Student: The target is a DUF1844 domain-containing protein from Verrucomicrobiaceae: MMDNDPRFADFVILQAQNAGMFLGQVPNPVSGQPEIRIEAARSVLDSLEMLENKTTGNRTPEEDKLLQTALLNLRSLYSEVEARKPPGES

The starting binder is a nanobody, numbered sequentially along its chain: EVQLQASGGGFVQPGGSLRLSCAASGSLSGVLFIGWFRQAPGKEREFVSAIPNSDSSLSYYADSVKGRFTISRDNSKNTVYLQMNSLRAEDTATYYCAPGDFPGSADSVKYWGQGTQVTVSS

Here is the predicted structure of the unmutated complex.
């Protein structure tokens, strides 16, 4: 029976934190303002997708639920941010 | 939709302690973080602390509360606590708990439940 690895959970949670910063969900700690960095957010999403692929068959149910929840939330937010229309077009 | 209800506020002298509770009235499935926020009169709501809805060893704190506040969860995973020690006058606020997709984020919250008042005064 597989045991949870808290380091797996820690990594996923840290990536969610980074994605929140890059997608403007938390203020930049230096400027106090949100800054969107869409390419950095893409990189976080790519890393979590790589982790998903490389750990197939090697996650506990709780680890899988955490990873899948993070991917779902990040994909949804990324799509919303990417889809925003620039001002001045109709 | 999950509702989170904060309780446990009160009056306390500077240097005192309080423990707040956040109880869920529904499933926390699909919630990555449970966060504490506070709002003083005439100020914007600000982040206080967050804990992952998982086995993660991580917890998150605003700089202003680090070392004084501790966030934790009940083993049943239905209740989150905020232990507030060494309280100061600037901690006076209404405290709210809410689900979030990211630490410090409240953007996905559609409903802020009733908060609990914490008043730190001589």
């Amino acid at each position: 029976m597989m045991d949870n690895d808290p380091r797996f959970a820690d990594f996923v949670i840290l990536q969610a934190q980074n994605a929140g910063m890059f997608l403007g969900q938390v203020p930049n700690p230096v400027s106090g303002q949100p800054e969107i960095r869409i390419e950095a957010a893409r990189s976080v999403l790519d890393s979590l997708e790589m982790l998903e692929n490389k750990t197939t068959g090697n996650r506990t149910p709780e680890e899988d639920k955490l990873l899948q929840t993070a991917l779902l939330n990040l994909r949804s937010l990324y799509s919303e941010v990417e889809a925003r229309k620039p001002p001045g077009e109709s | 939709e999950v509702q989170l209800q904060a309780s446990g506020g009160g009056f306390v002298q500077p240097g005192g302690s309080l423990r707040l509770s956040c109880a869920a009235s529904g499933s926390l499935s699909g919630v990555l973080f449970i966060g504490w926020f506070r709002q003083a009169p005439g100020k914007e709501r600000e982040f206080v602390s967050a804990i992952p809805n998982s086995d993660s060893s991580l917890s998150y704190y605003a700089d202003s509360v680090k070392g004084r506040f501790t966030i934790s969860r009940d083993n049943s995973k239905n209740t989150v606590y905020l232990q507030m020690n060494s309280l100061r006058a600037e901690d006076t606020a209404t405290y709210y708990c809410a689900p979030g997709d990211f630490p410090g984020s409240a953007d996905s919250v559609k409903y802020w439940g009733q908060g609990t008042q914490v008043t730190v005064s001589s």

Where do they meet?

Tutor: On a mostly helical target surface, including Asp10, Ile13, Leu14 and Gln17, a stretch from Glu62 to Leu77, and loop residues such as Gln25. All structures and binding effects here are computed predictions, not measurements. Each mutant is built on, and compared with, the incumbent, the best binder so far.

Student: Take L32N/D107W. In CDR1, Leu32 rests against target Thr69 and Ala70; in CDR3, Asp107 grazes target Gln25. Any predicted binding penalty?

Tutor: None, and no bonus either. The pose changes, with Asn32 meeting target Lys65 and Trp107 covering target Ala16, Gly20, Gln25, Leu74 and Leu77. Binder Phe102 occupies much of that patch in the starting design, so this may just swap one aromatic anchor for another.

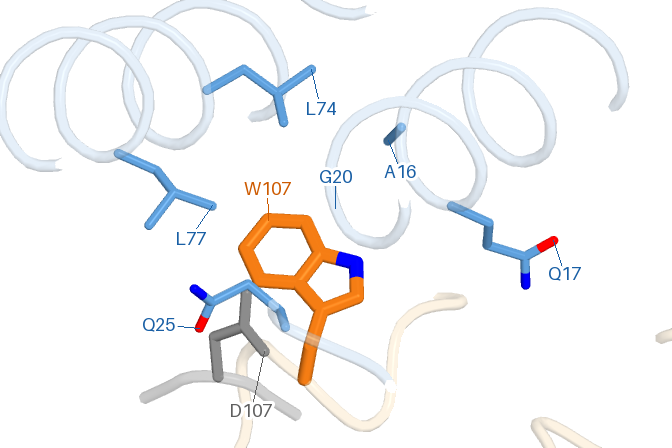
D107W near target Ala16, Gln25 and Leu77, the old binder overlaid on the new pose, with the old side chain gray, the new orange and target residues blue. Throughout, dashed lines are the polar contacts of just the one model drawn; the text follows the consensus of the predictions, so the two can differ.

Student: In CDR2, Ser54 touches target Leu66; in CDR3, Pro103 touches target Gln17. What is the expected outcome of S54A/P103A?

Tutor: Probably much improved binding, making this the incumbent. Ala54 keeps the leucine contact, Ala103 makes a backbone hydrogen bond to target Gln17, and binder Phe102 reaches that glutamine too. A methyl plausibly suits leucine better than a hydroxyl, and replacing proline frees a backbone NH, but the credit can't be divided.

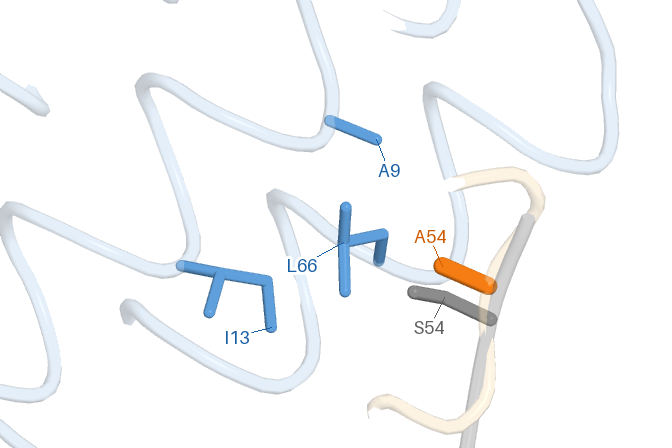
S54A beside target Ala9, Ile13 and Leu66.

Student: Ser57 hydrogen-bonds to target Asp10 through backbone and side chain, while Phe102 nestles among target Ala16, Gln17, Gly20, Gln25, Val26, Leu74 and Leu77. How does S57Y/F102Y stack up?

Tutor: Roughly level in predicted binding, so we keep the incumbent. Tyr57 retains the backbone bond and leans on target Pro6 and Asp10, while Tyr102 holds only target Gly20, Gln25 and Leu77. Gains and losses may cancel.

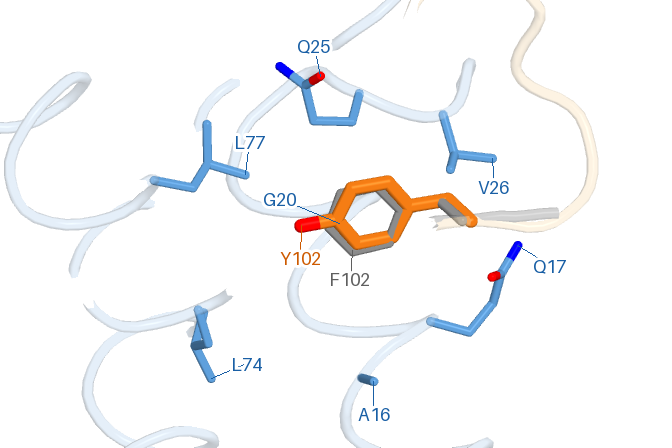
F102Y among target Gly20, Gln25 and Leu77.

Student: G30E/S57L changes that same serine and Gly30, which skims target Thr69 and Asn73. Does predicted recognition improve?

Tutor: No, it worsens sharply. Glu30 meets target Lys65, and Leu57 trades its bonds to target Asp10 for contact with Ile13 and Leu14. Binder Pro52 and Ala54 lose their contacts, suggesting CDR2 has slipped.

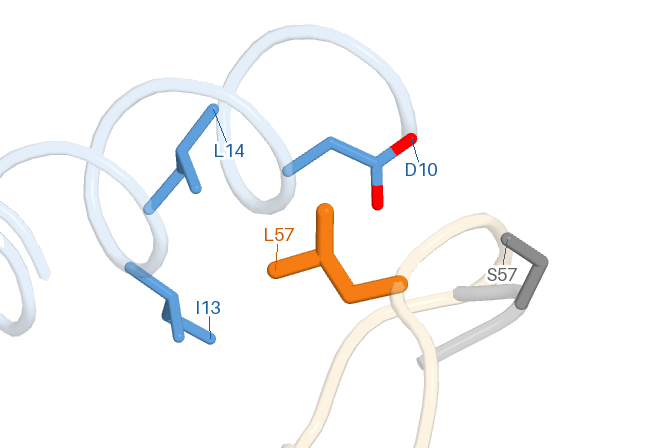
S57L near target Asp10, Ile13 and Leu14, the old binder overlaid on the new pose.

Student: Phe33 lies against target Ile13, and Ser56 hydrogen-bonds to target Asp10. Before I order F33M/S56K, should it bind better or worse?

Tutor: Far worse, by prediction, with no reliable placement on the target. Lysine might seem a natural partner for aspartate, but its length may not fit, or the lost ring may matter more.

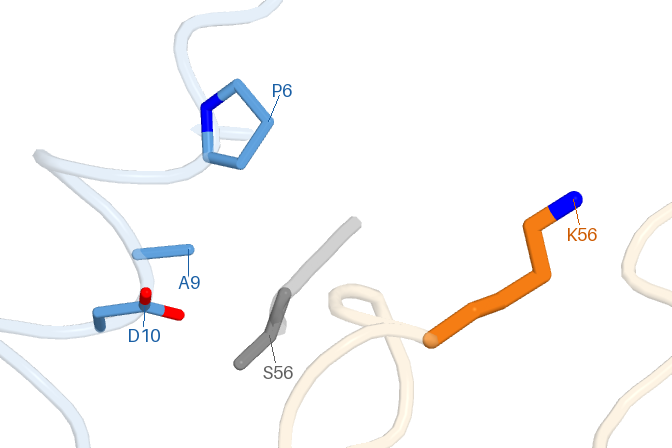
S56K overlaid on the incumbent's pose, near target Pro6, Ala9 and Asp10.

Student: Asp55 touches target Asn4, and Leu58 lies across target Asp10, Ile13 and Leu14. Is D55K/L58S worth synthesizing for tighter binding?

Tutor: No, it is predicted to bind much worse. Lys55 only brushes target Pro6, and Ser58 has no stable contact. Serine is probably too small and polar to cover that greasy patch.

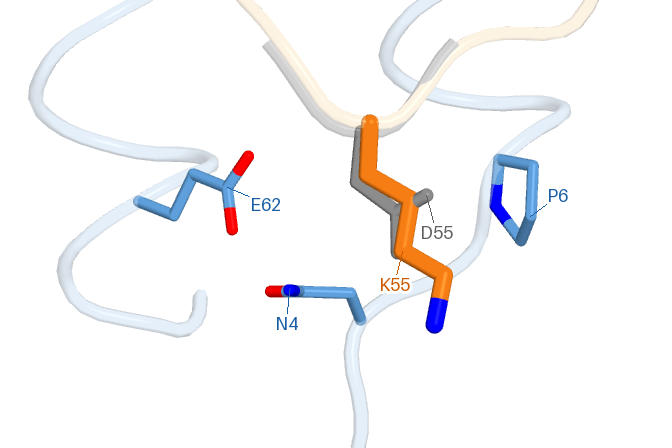
D55K near target Asn4, Pro6 and Glu62.

Student: G30S/F102I replaces the glycine skimming target Thr69 and the ring between target Gly20 and Leu77. Any predicted penalty?

Tutor: Yes, a large one. Ser30 hardly engages, and Ile102 contacts only target Ala16, Asn73 and Leu74. Despite a new salt bridge from binder Arg73 to target Glu62, binder Asp101 and Ala103 lose their hydrogen bonds. Hydrophobicity alone seems a poor substitute for a flat ring.

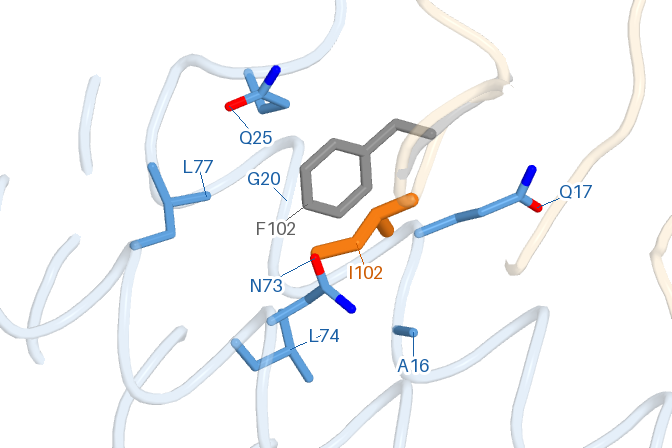
F102I among target Ala16, Asn73 and Leu74.

Student: What do you expect from S57T/G100A? Ser57 bonds to target Asp10, and Gly100 in CDR3 has no steady partner.

Tutor: Probably improved binding, and this becomes the incumbent. Thr57 preserves the hydrogen bonding and also presses against that aspartate, though binder Phe102 leaves target Gln17. Ala100 still has no steady partner but might stiffen its loop. Either mutation could be responsible.

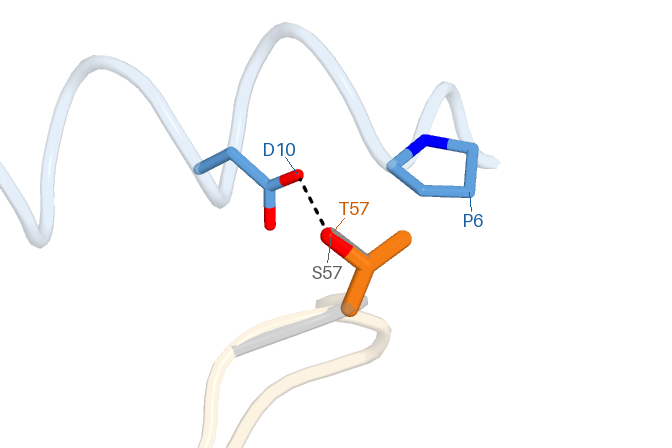
S57T beside target Pro6 and Asp10.

Student: Phe33 now touches target Ile13 and Gln17, and Asp101 hydrogen-bonds to target Asn73. How does F33E/D101T compare?

Tutor: Far behind in predicted binding, with no dependable pose. A charge against isoleucine is likely costly, and threonine may not reach the asparagine.

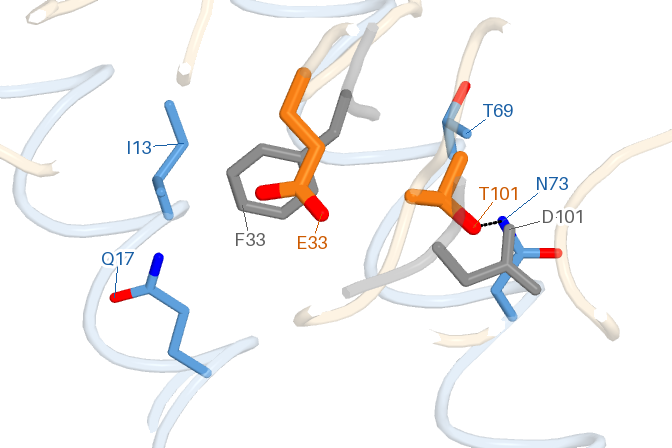
F33E/D101T with target Ile13, Gln17, Thr69 and Asn73.

Student: D101N/A103L alters the residues hydrogen-bonded to target Asn73 and Gln17, respectively. Is recognition expected to improve?

Tutor: No, it should worsen considerably. Asn101 makes only glancing contact, and Leu103 touches the glutamine without the backbone bond. Binder Tyr60, in the framework, loses target Ile13 and Gln17, perhaps because leucine crowds the interface.

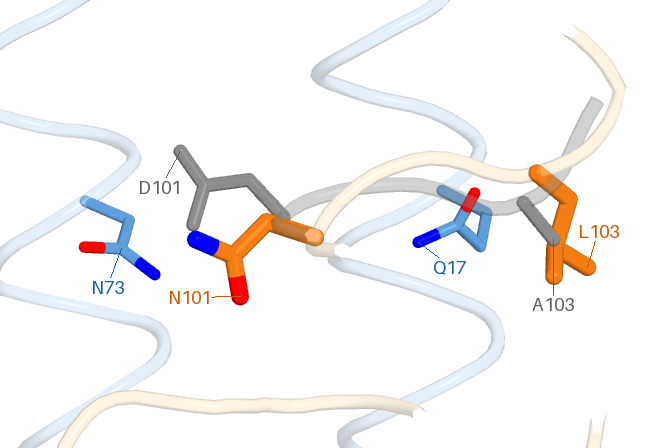
D101N/A103L beside target Gln17 and Asn73.

Student: Pro52 sits on target Ile13, and Leu58 spans target Asp10, Ile13 and Leu14. If I order P52D/L58M, will it bind better or worse?

Tutor: Predicted binding drops steeply, and no convincing pose emerges. Methionine is a mild substitution, so I suspect the aspartate, which brings charge to a nonpolar contact near acidic target Asp10. The pairing leaves that unproven.

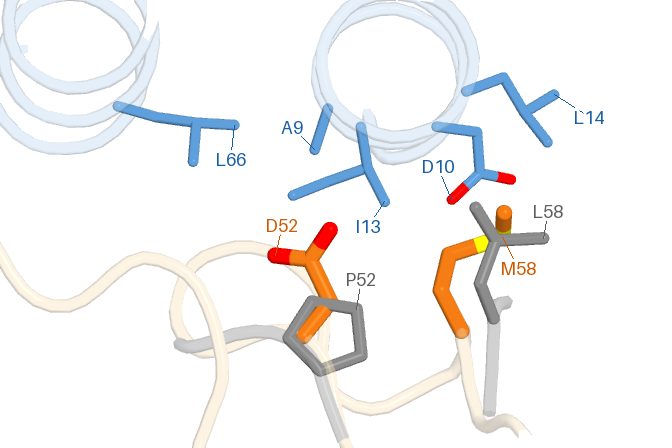
P52D/L58M overlaid on the incumbent's pose, near target Asp10, Ile13 and Leu14.

Student: Is F33L/S56N worth making? It replaces the ring on target Ile13 and Gln17 and a serine bonded to target Asp10.

Tutor: No, the prediction is far weaker binding, without a trustworthy pose. Both mutations keep the general chemistry, so shape may matter at one or both positions.

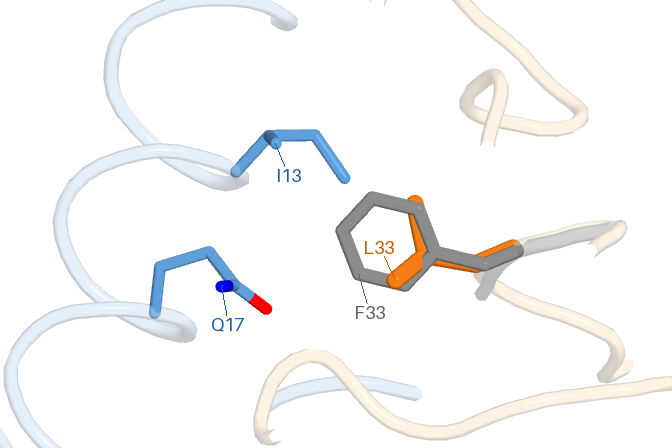
F33L overlaid on the incumbent's pose, near target Ile13 and Gln17.

Student: Any predicted penalty from L58V/F102H? Leu58 covers target Ile13 and Leu14, while Phe102 fills the patch around target Ala16 and Leu77.

Tutor: Yes, a heavy one, and the binder's placement is uncertain. Valine is shorter and histidine more polar, so both hydrophobic anchors may weaken together.

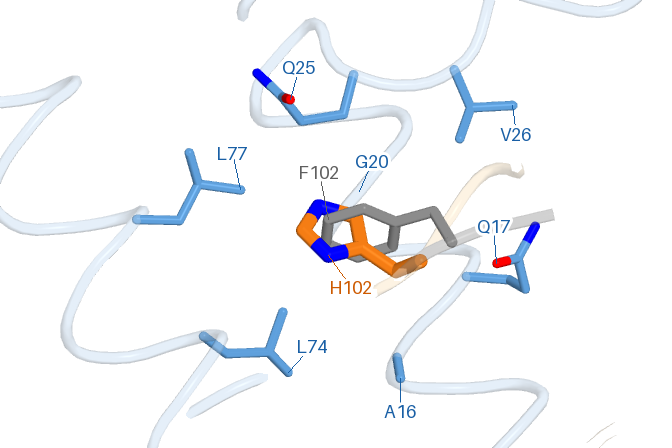
F102H overlaid on the incumbent's pose, among target Ala16, Val26 and Leu77.

Student: Ala54 contacts target Leu66, and Ser105 just brushes target Gln25. What is the expected outcome of A54N/S105D?

Tutor: Probably greatly diminished binding. Asp105 stays peripheral, Asn54 lies against target Ile13 and Leu66, and binder Thr57 loses its close fit to target Asp10. An amide between greasy side chains may shed water without earning a hydrogen bond.

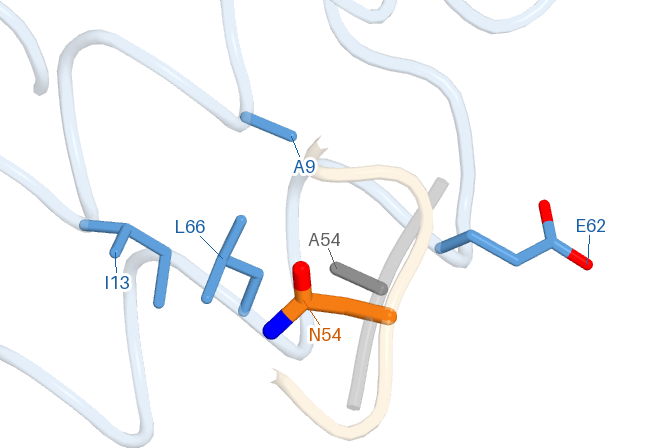
A54N near target Ile13 and Leu66.

Student: And how does A54P/D101N stack up, changing the partners of target Leu66 and Asn73?

Tutor: Far behind, as modelled. Pro54 touches target Ala9 and Leu66, and Asn101 keeps its hydrogen bond, but binder Phe33, Asp55 and Tyr60 each lose contact with a partner. Proline may distort CDR2, although D101N also appears in an earlier losing mutant.

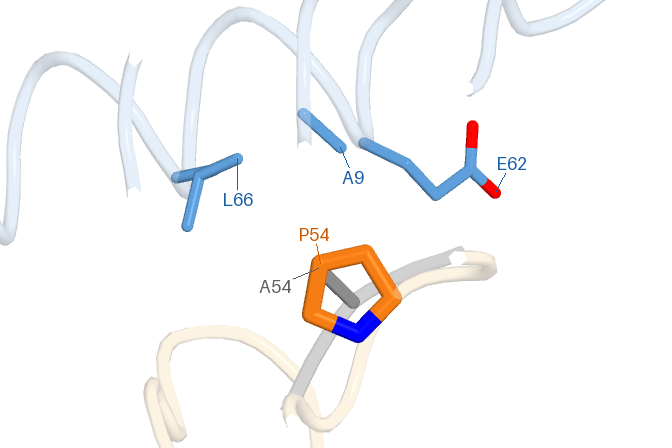
A54P near target Ala9, Glu62 and Leu66.

Student: Pro52 and Leu58 both touch target Ile13. Does P52Q/L58N improve predicted recognition?

Tutor: No, it becomes much poorer. Gln52 keeps that contact and hydrogen-bonds to target Asp10, but Asn58 has no lasting partner, and binder Ala54 and Asp55 disengage. A new hydrogen bond apparently can't repay the lost hydrophobic cover.

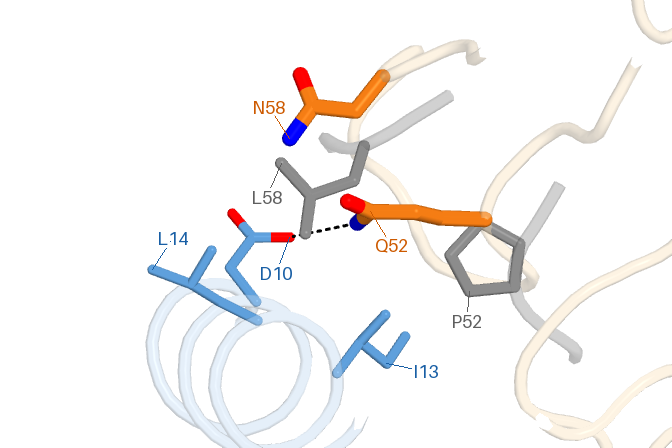
P52Q/L58N beside target Asp10, Ile13 and Leu14.

Student: Leu32 rests on target Thr69 and Ala70, and Phe102 reaches from target Ala16 to Leu77. Would an order of L32F/F102N get me better or worse binding?

Tutor: Much worse, the prediction says, with no credible pose. Asparagine probably can't fill the ring's space, and the effect of binder Phe32 can't be separated out.

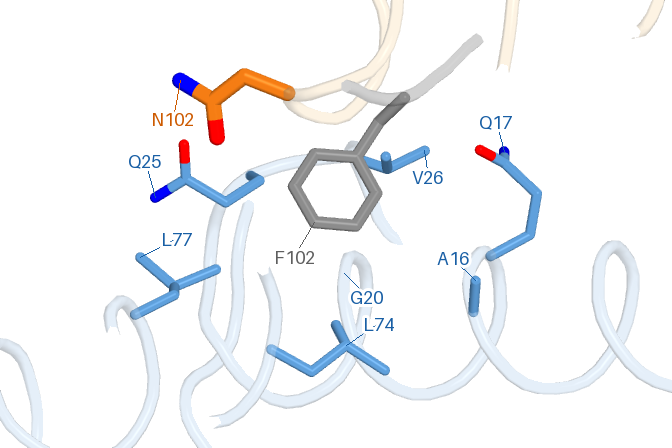
F102N overlaid on the incumbent's pose, among target Ala16, Leu74 and Leu77.

Student: Is F102N/A103V worth synthesizing? It changes that same ring and the alanine bonded to target Gln17.

Tutor: No, predicted binding is far weaker. Asn102 hydrogen-bonds to target Gln25 and the backbone of Gln17, but abandons Leu74 and Leu77. Val103, like leucine there, touches the glutamine without the backbone bond. Polar contacts seem unable to replace the ring.

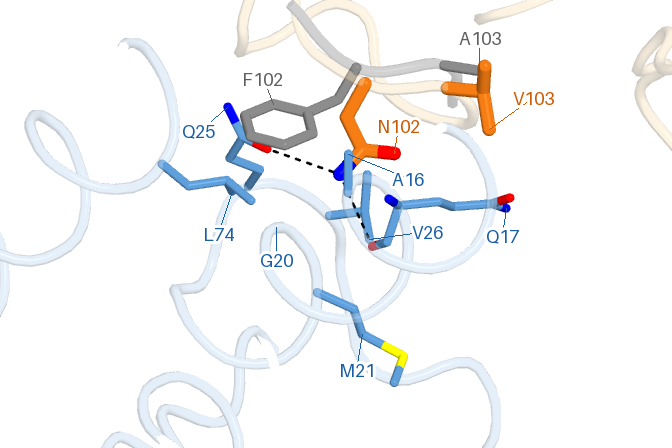
F102N/A103V among target Gln17, Gln25 and Val26.

Student: Ser29 grazes target Lys65, and Asp55 touches target Asn4. Any predicted penalty from S29G/D55E?

Tutor: None, and no bonus, so the incumbent stays. Gly29 remains marginal. Glu55 hydrogen-bonds to target Asn4, touches Pro6 and makes a backbone bond to Glu62. Repulsion from that glutamate, and binder Phe33 and Tyr60 losing target Gln17, may offset the gains.

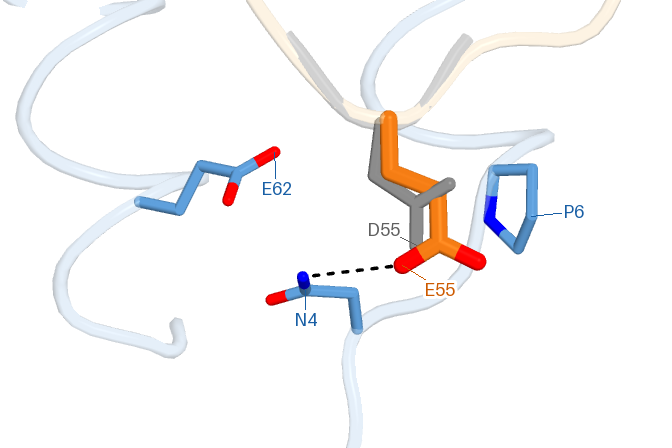
D55E near target Asn4, Pro6 and Glu62.

Student: Which design comes out best overall?

Tutor: S54A/S57T/G100A/P103A, with a confidently modelled interface and far better predicted binding than the start: EVQLQASGGGFVQPGGSLRLSCAASGSLSGVLFIGWFRQAPGKEREFVSAIPNADSTLSYYADSVKGRFTISRDNSKNTVYLQMNSLRAEDTATYYCAPADFAGSADSVKYWGQGTQVTVSS

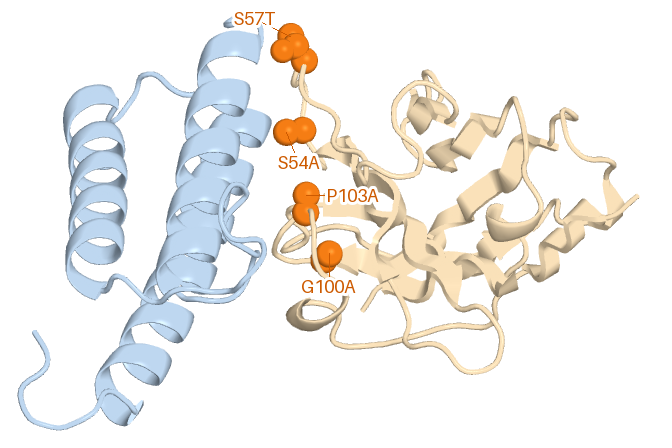
The whole final complex, target pale blue and binder pale orange, with side chains that differ from the start as orange spheres.

Student: So what does this target want from a binder?

Tutor: The predictions favor covering two hydrophobic patches. Binder Phe33, Pro52, Leu58 and Tyr60 gather around target Ile13, while an aromatic ring at binder position 102 covers target Ala16, Gly20, Leu74 and Leu77. Phenylalanine serves there, and tyrosine appears tolerable.

Around those patches, they favor binder Ser56 and Thr57 hydrogen-bonding to target Asp10, Asp101 bonding to target Asn73, and small alanines at 54 and 103, facing target Leu66 and Gln17.

They disfavor charged or strongly polar replacements in the hydrophobic patches, larger residues at binder positions 54 and 103, and losing the bonds to target Asp10. Because the mutations come in pairs, each single-position preference remains an inference.